# Mutating a nanobody against a Bacillales site-specific integrase

The target was a site-specific integrase from Bacillales, possibly just one domain of it.

Target sequence: MRSYSVEKTIRKNGEHSVVLVDEGLNIVEEVALFLQYLEGKGMALNTTESYCRGLKEYFTWLSREGLRFYEVNKRSMISFIDFIKSEDVGKKEEKSARTINKYLATVASFYRYYEGVVLTTFPLSS

Starting nanobody (numbered sequentially, not by an antibody scheme): QVQLVESGGGLVQAGDSLRLSCAASGRTSSLIKMGWFRQAPGKERERVASISVSDGKTDYADSVKGRFTISRDNAKRTLYLQMNTLKPEDTAVYYCAALDLFYELYWGQGTQVTVSS

In silico complex, binder last:
């Protein structure tokens, strides 16, 4: 039952950015590193903010499942899709296929970054 | 640097209301999110409520939804927690917390709230 928020911030170089914050007011470091990477490649703020909002949904789901981001498998991803769709009640707006696809693309981009940093399997599993 | 000072705690009876205040001083223009946390004896500190500085969006723990209201007076640099319909299980030390643009997390000293049955 953890909640996350997307917060606007300013980096040391004066550039506007966003950060994902957990309910204890701690920065979600793995998301911050990913967003810094995207910004370093020249991605616009509105796009990085969109990515951060998708990751907010994903990390909310991870918390609900008791999973860390490196513990997720293919069957878990189906559960995430169901989670996104199940939030379509009452005050929440109906999520379009475009929005769902954007969230999935964001998560895919997030994992692609971490696969490039070899975080998909920790060598300390012994 | 930011300093946070809570006030308004005390001893009240179940069903009473109480309002906590948190005066923020120093470099408060750099704050991005603030919140109230509480810790009862022998328990982990838990989030009670939080508010985003940029858009005023609030969030509450399930145990306090509908009874507590977080708000912020920008002009006075003060964070509030209105606590209605207090219960003995709300007894705790209440802390004000703030996160700034540089990802520094600041804490107040805490104020005791005791709710007797």
């Amino acid at each position: 039952m953890r909640s996350y928020s997307v917060e606007k911030t300013i980096r040391k170089n004066g550039e506007h950015s966003v950060v994902l914050v957990d309910e204890g007011l701690n920065i979600v470091e793995e998301v911050a590193l990913f967003l810094q990477y995207l910004e370093g490649k020249g991605m616009a703020l509105n796009t990085t903010e969109s990515y951060c909002r998708g990751l907010k949904e994903y990390f909310t789901w991870l918390s609900r499942e008791g999973l860390r981001f490196y513990e997720v498998n293919k069957r878990s991803m189906i559960s995430f899709i169901d989670f996104i769709k199940s939030e379509d009640v009452g005050k929440k707006e109906e999520k379009s296929a475009r929005t769902i696809n954007k969230y999935l693309a964001t998560v895919a981009s997030f994992y692609r970054y971490y696969e490039g940093v070899v975080l998909t399997t920790f060598p300390l599993s012994s | 640097q930011v300093q946070l000072v809570e006030s308004g705690g005390g001893l009240v009876q179940a069903g009473d209301s109480l309002r906590l205040s948190c005066a923020a001083s120093g470099r408060t223009s750099s704050l991005i999110k603030m919140g109230w946390f509480r810790q009862a004896p022998g328990k982990e500190r838990e989030r009670v409520a939080s508010i985003s500085v940029s858009d005023g969006k609030t969030d509450y723990a399930d145990s306090v939804k509908g009874r507590f209201t977080i708000s912020r007076d920008n002009a006075k640099r003060t964070l509030y927690l209105q606590m209605n319909t207090l219960k003995p299980e709300d007894t705790a030390v209440y802390y004000c917390a703030a996160l700034d643009l540089f990802y520094e997390l600041y804490w107040g000293q805490g104020t005791q709230v005791t709710v007797s049955s």

All structures and effects on binding described here were computed, not measured.

## Design 1: Leu99Ile

The Leu99Ile variant showed poorer predicted binding. In the parent sequence, Leu99 of CDR3 rested against the target's Val21 and Leu25, whereas the variant could not be placed reliably. Isoleucine is just as hydrophobic but branches closer to the backbone, so shape probably mattered here.

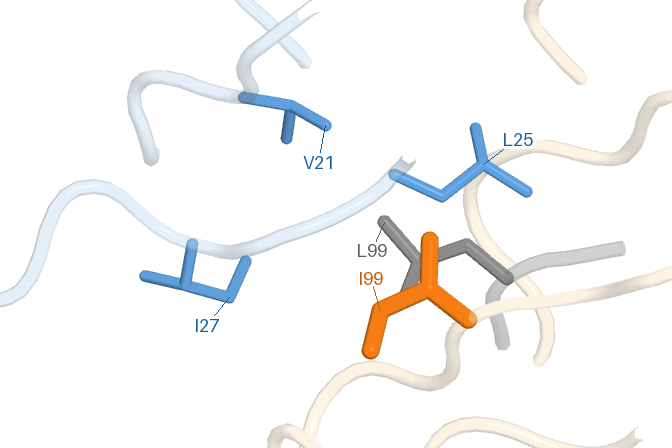
Leu99Ile near target Val21, Leu25 and Ile27, with the old side chain gray, the new one orange and target residues blue. Each close-up shows one of several predicted models, with close polar atoms joined by dashes; a bond that most other predictions lack is treated as absent in the text.

## Design 2: Ser52Gly

Ser52Gly was predicted to make the binder far inferior to the parent sequence. Ser52 in CDR2 had hydrogen-bonded to the target's Glu7. Glycine has no hydroxyl to offer that carboxylate, which may explain why no dependable binding pose emerged.

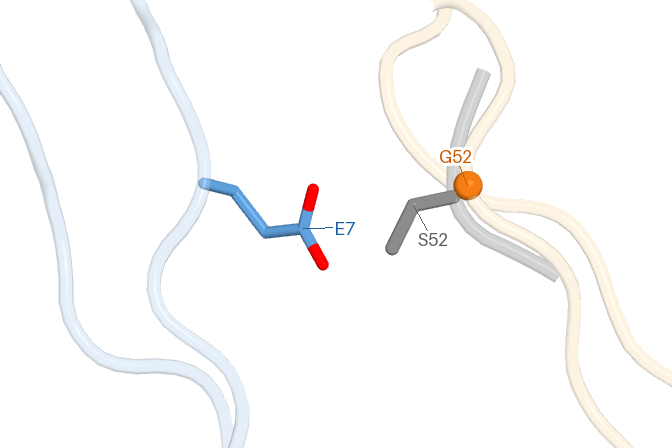
Ser52Gly laid onto the parent's pose, beside target Glu7.

## Design 3: Ile32Val

In the model, Ile32Val left the binder much worse at binding the target. Ile32 in CDR1 had only grazed the target's Glu7, Lys8 and Val19, yet removing one carbon made the pose uncertain. Such light contacts hardly explain the loss; perhaps isoleucine also supported the binder's own loops.

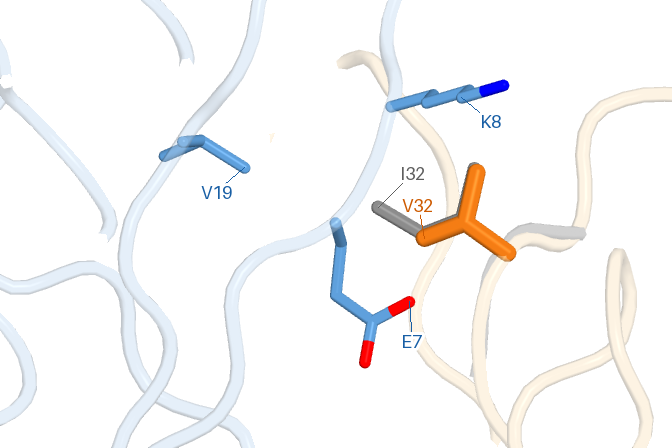
Ile32Val superimposed on the parent's pose, with target Glu7, Lys8 and Val19.

## Design 4: Tyr103Phe

Under Tyr103Phe, computed binding was worse. Tyr103 in CDR3 had lain against the target's Val19 and Ile27, and the variant found no convincing pose. Phenylalanine keeps the ring, so the hydroxyl seemed to contribute something that those hydrophobic contacts did not reveal.

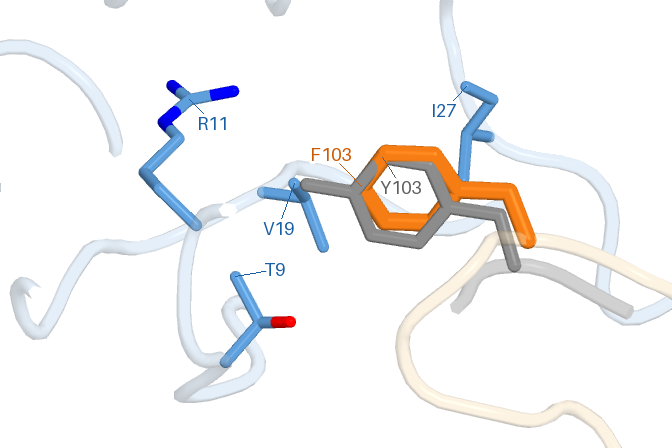
Tyr103Phe with target Thr9, Arg11, Val19 and Ile27.

## Design 5: Ile32Tyr/Leu101Met/Leu105Phe

With Ile32Tyr/Leu101Met/Leu105Phe, predicted binding got much worse. Besides the light contacts of Ile32, two CDR3 sites were involved. Leu101 had sat against the target's Thr9 and Ile10, with a backbone hydrogen bond to Thr9, and Leu105 had leaned on target Leu25. The variant had no reliable pose. Crowding by the two new rings was plausible, but no single mutation could be blamed from this design.

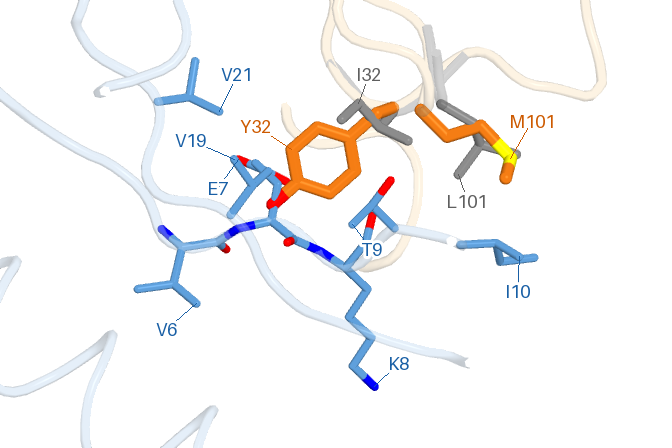
Leu101Met and Ile32Tyr laid onto the parent's pose, along target Val6 to Ile10, Val19 and Val21.

## Design 6: Ser52Gly/Lys57Arg/Leu105Met

The Ser52Gly/Lys57Arg/Leu105Met variant was expected to bind far less strongly than the parent sequence, and its placement was uncertain. It gave up the serine's hydrogen bond to target Glu7, kept a positive CDR2 charge at a position near target Lys56, and changed the side chain facing target Leu25. Ser52Gly alone had already caused a large drop, so little could be learned about the other two mutations.

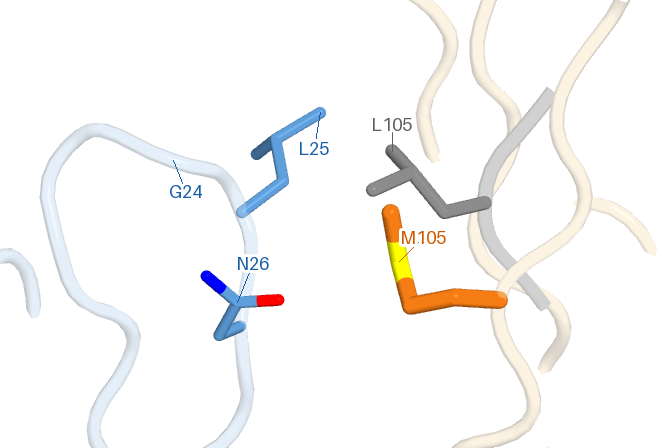
Leu105Met beside target Gly24, Leu25 and Asn26.

## Design 7: Leu105Phe

The Leu105Phe variant showed much poorer modelled binding. Leucine had contacted the target's Leu25, while phenylalanine gave no trustworthy pose. A rigid ring was probably too bulky beside this target loop. This mutation alone could have accounted for the drop in design 5, though that did not clear the other two.

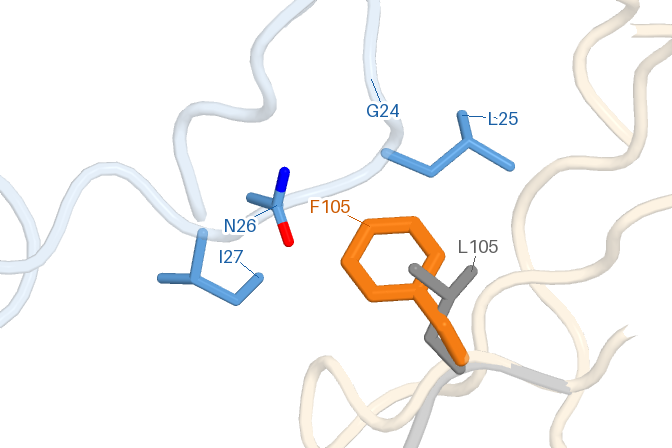
Leu105Phe overlaid on the parent's pose, with target Gly24 to Ile27.

## Design 8: Leu99Glu

Leu99Glu made the binder far inferior to the parent sequence in the prediction, with no settled pose. Pressing a carboxylate against the target's Val21 and Leu25 would strip it of water without supplying a polar partner. Together with Leu99Ile, this suggested that the site needed both the hydrophobicity and the shape of leucine.

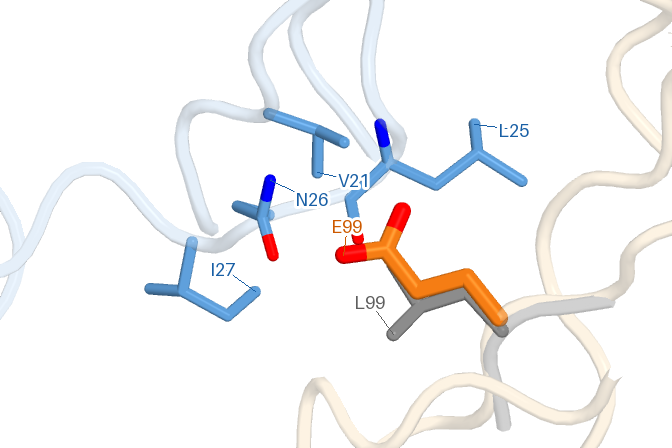
Leu99Glu laid onto the parent's pose, facing target Val21, Leu25, Asn26 and Ile27.

## Design 9: Lys33Glu

In the model, Lys33Glu left the binder much worse at binding. Lys33 in CDR1 had formed a salt bridge with the target's Glu7, hydrogen-bonded to its Ser5, and lain against Glu7 and Leu25. Reversing the charge presumably replaced attraction to Glu7 with repulsion, and the variant could not be docked reliably.

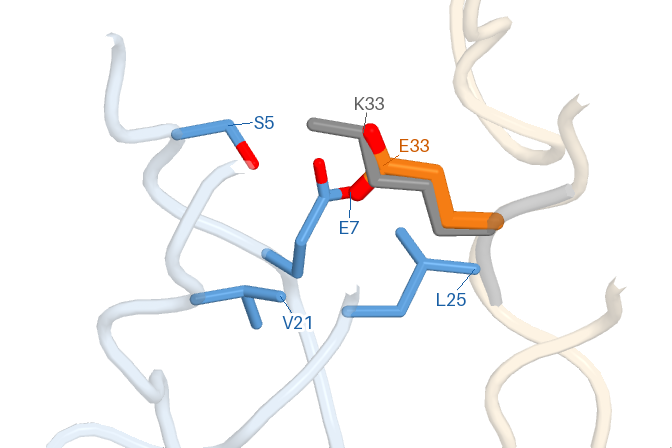
Lys33Glu superimposed on the parent's pose, among target Ser5, Glu7, Val21 and Leu25.

## Design 10: Asp59Asn

Under Asp59Asn, predicted binding was worse. Asp59 in CDR2 had hydrogen-bonded to the target's Ser3, and the variant's pose was uncertain. Asparagine is about the same size, but its neutral amide is generally a weaker acceptor than a carboxylate, which may have been the difference.

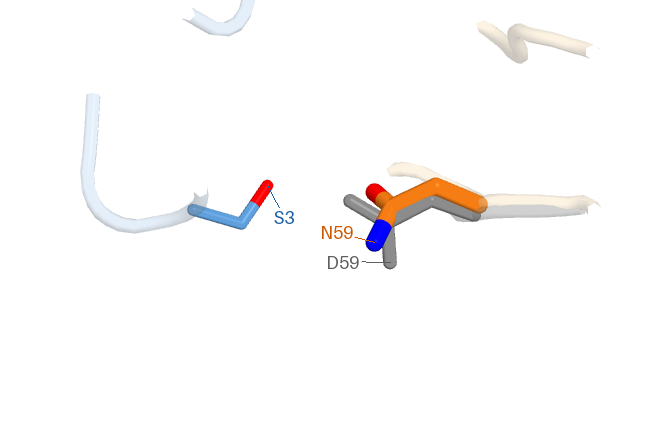
Asp59Asn next to target Ser3.

## Design 11: Ser52Val

When it came to Ser52Val, computed binding got much worse, and no firm pose was found. Like glycine, valine cannot replace the serine's hydrogen bond to target Glu7. With both a smaller and a larger residue faring badly, the missing hydroxyl was the simplest shared explanation.

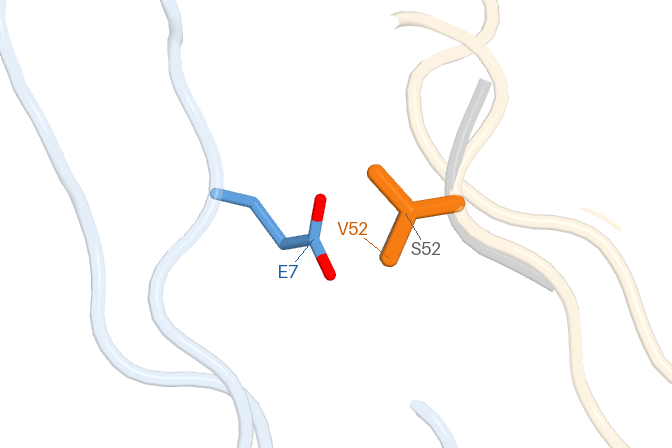
Ser52Val overlaid on the parent's pose, beside target Glu7.

## Design 12: Phe102Tyr

The Phe102Tyr variant was predicted to bind more strongly than the parent sequence. Neither residue at this CDR3 position made a consistent contact with the target, so the contacts did not explain the gain. The added hydroxyl may have suited a partly exposed site. This variant became the new parent sequence.

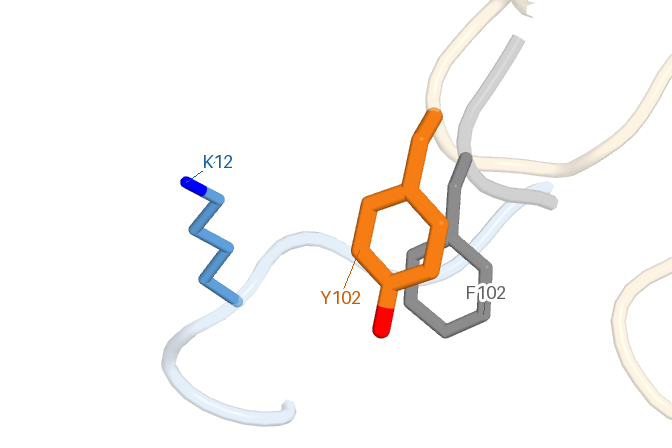
Phe102Tyr near target Lys12.

## Design 13: Ser30Ile

The Ser30Ile variant showed essentially unchanged predicted binding. This CDR1 position had no lasting target contact with either residue, so the added hydrophobic surface apparently had nothing to meet. The parent sequence kept Ser30.

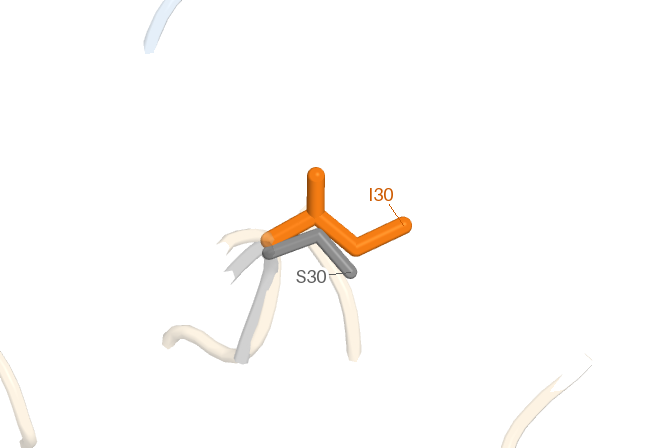
Ser30Ile, with no target residue close enough to draw.

## Design 14: Ile32Phe

Ile32Phe was predicted to make the binder far inferior to the parent sequence. Isoleucine's faint contacts with target Glu7, Lys8 and Val19 gave way to an unreliable pose. Since both shrinking and enlarging this side chain had hurt, it probably needed a close fit, perhaps within the binder itself next to Lys33.

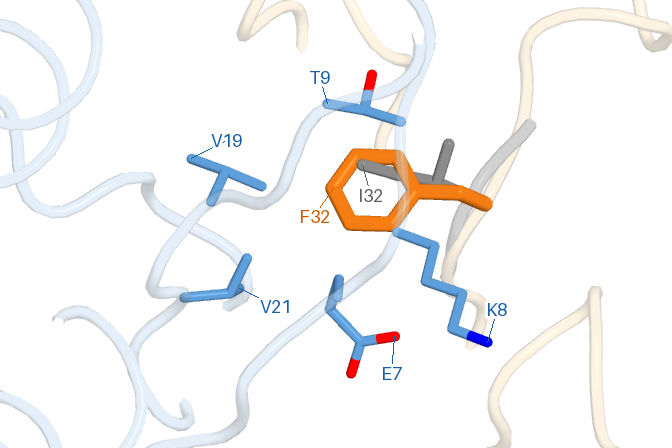
Ile32Phe laid onto the parent's pose, with target Glu7, Lys8, Thr9, Val19 and Val21.

## Design 15: Tyr103Phe

In the model, Tyr103Phe, now alongside Tyr102, left the binder much worse at binding. As in design 4, tyrosine had rested on target Val19 and Ile27, and phenylalanine gave no dependable pose. A loss in two backgrounds strengthened the case that the hydroxyl mattered, without showing why.

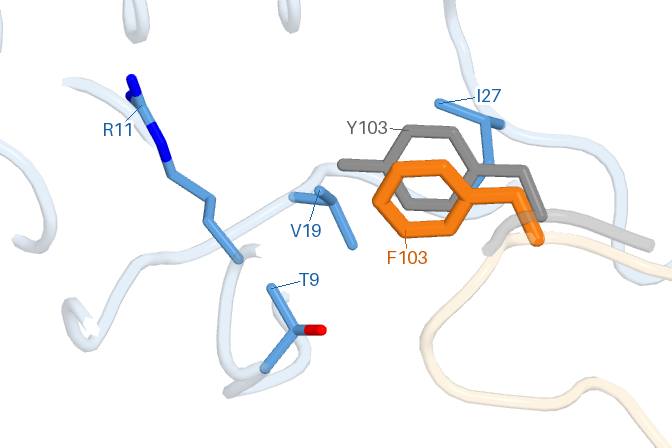
Tyr103Phe shown with target Thr9, Arg11, Val19 and Ile27.

## Design 16: Leu105Thr

Under Leu105Thr, predicted binding was better. Leucine had simply leaned on the target's Leu25, whereas threonine hydrogen-bonded to that residue's backbone. Loops often leave backbone groups available, and a short hydroxyl-bearing side chain seemed to suit this one better than leucine or the bulkier phenylalanine. Thr105 joined Tyr102 in the parent sequence.

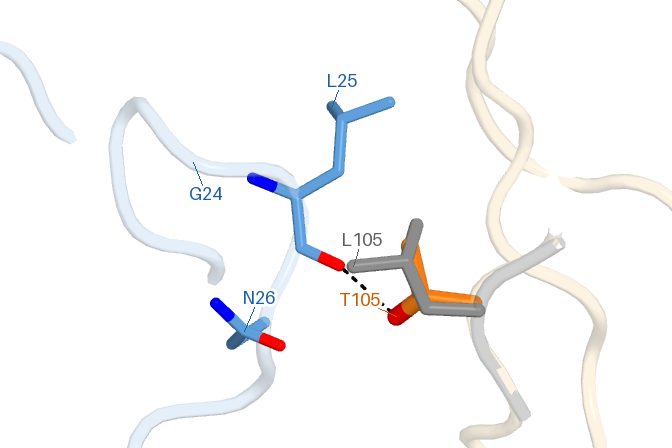
Leu105Thr beside target Gly24, Leu25 and Asn26.

## Design 17: Leu31Ile/Lys57Ser/Leu101Asn

With Leu31Ile/Lys57Ser/Leu101Asn, computed binding got better. Leu101 had only brushed the target's Thr9 and Ile10 in the current parent sequence, while Asn101 settled against both and hydrogen-bonded to the Ile10 backbone. An amide is well suited to pairing with an exposed strand edge. Lys57Ser removed a positive charge near target Lys56, and position 31 in CDR1 made no regular target contact before or after.

The new hydrogen bond and the relieved repulsion were both plausible contributors, but no mutation was tested alone. The gain came despite the loss of a hydrogen bond that binder Tyr103 had made to target Arg11 in the parent sequence. All three mutations were carried forward.

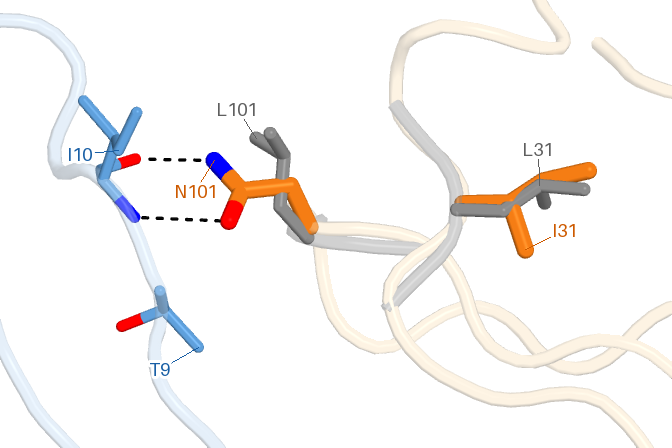
Leu101Asn and Leu31Ile, with target Thr9 and Ile10.

## Design 18: Ser29Phe

The Ser29Phe variant was expected to bind about as strongly as the parent sequence. Neither side chain engaged the target consistently, so this part of CDR1, like position 30, seemed to lie outside the interface. The mutation was not kept.

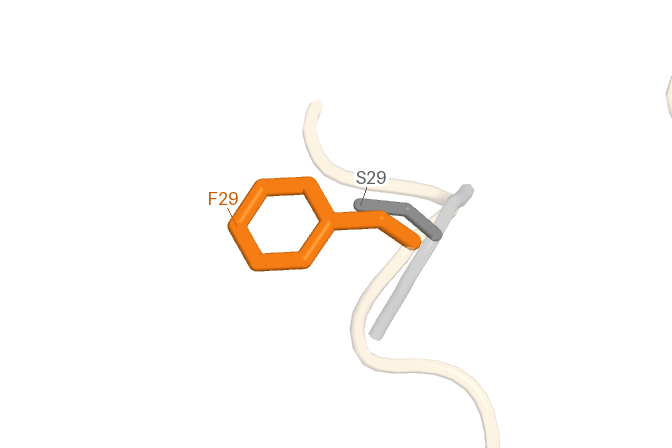
Ser29Phe, with no target residue near enough to show.

## The best design and what the predictions favored

Design 17 was the best overall, carrying Leu31Ile/Lys57Ser/Leu101Asn/Phe102Tyr/Leu105Thr relative to the start. Its predicted binding was far better than the starting nanobody's, and its interface was modelled with confidence.

Final sequence: QVQLVESGGGLVQAGDSLRLSCAASGRTSSIIKMGWFRQAPGKERERVASISVSDGSTDYADSVKGRFTISRDNAKRTLYLQMNTLKPEDTAVYYCAALDNYYETYWGQGTQVTVSS

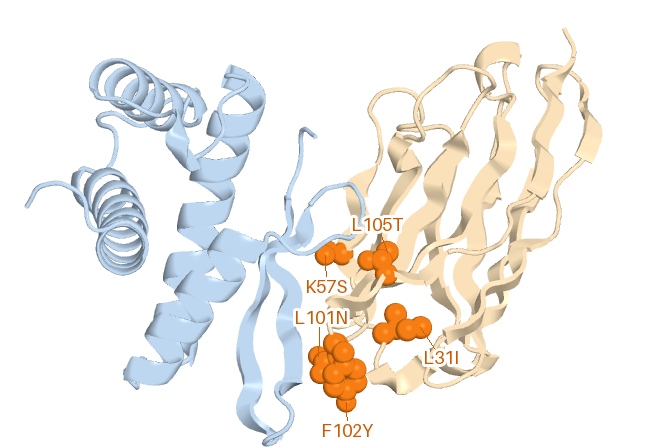
The whole final complex, with the target pale blue, the binder pale orange and the side chains that differ from the start as orange spheres.

On the polar side, the predictions favored a positive charge at binder position 33 and a small hydroxyl at 52, both directed at target Glu7. Lys33 also reached target Ser5, and the carboxylate of Asp59 served target Ser3.

On the hydrophobic side, they favored leucine at 99 against target Val21, Leu25 and Ile27, and tyrosine at 103 against Val19 and Ile27. The framework's Phe37, never mutated, covered target Glu23 to Leu25. Tyrosine was also preferred at 102, which rested against target Lys12 in the final model.

Where target backbone was accessible, short polar side chains did well: Thr105 at target Leu25, and Asn101 at target Ile10. Asn101 and the uncharged Ser57 were supported only as part of a triple mutant.

The predictions argued against an acid at 33 or 99, phenylalanine at 105, losing the hydroxyl at 52 or 103, and resizing Ile32. Even conservative mutations such as Leu99Ile and Asp59Asn were costly, while extra hydrophobic bulk at 29 or 30 brought no predicted benefit.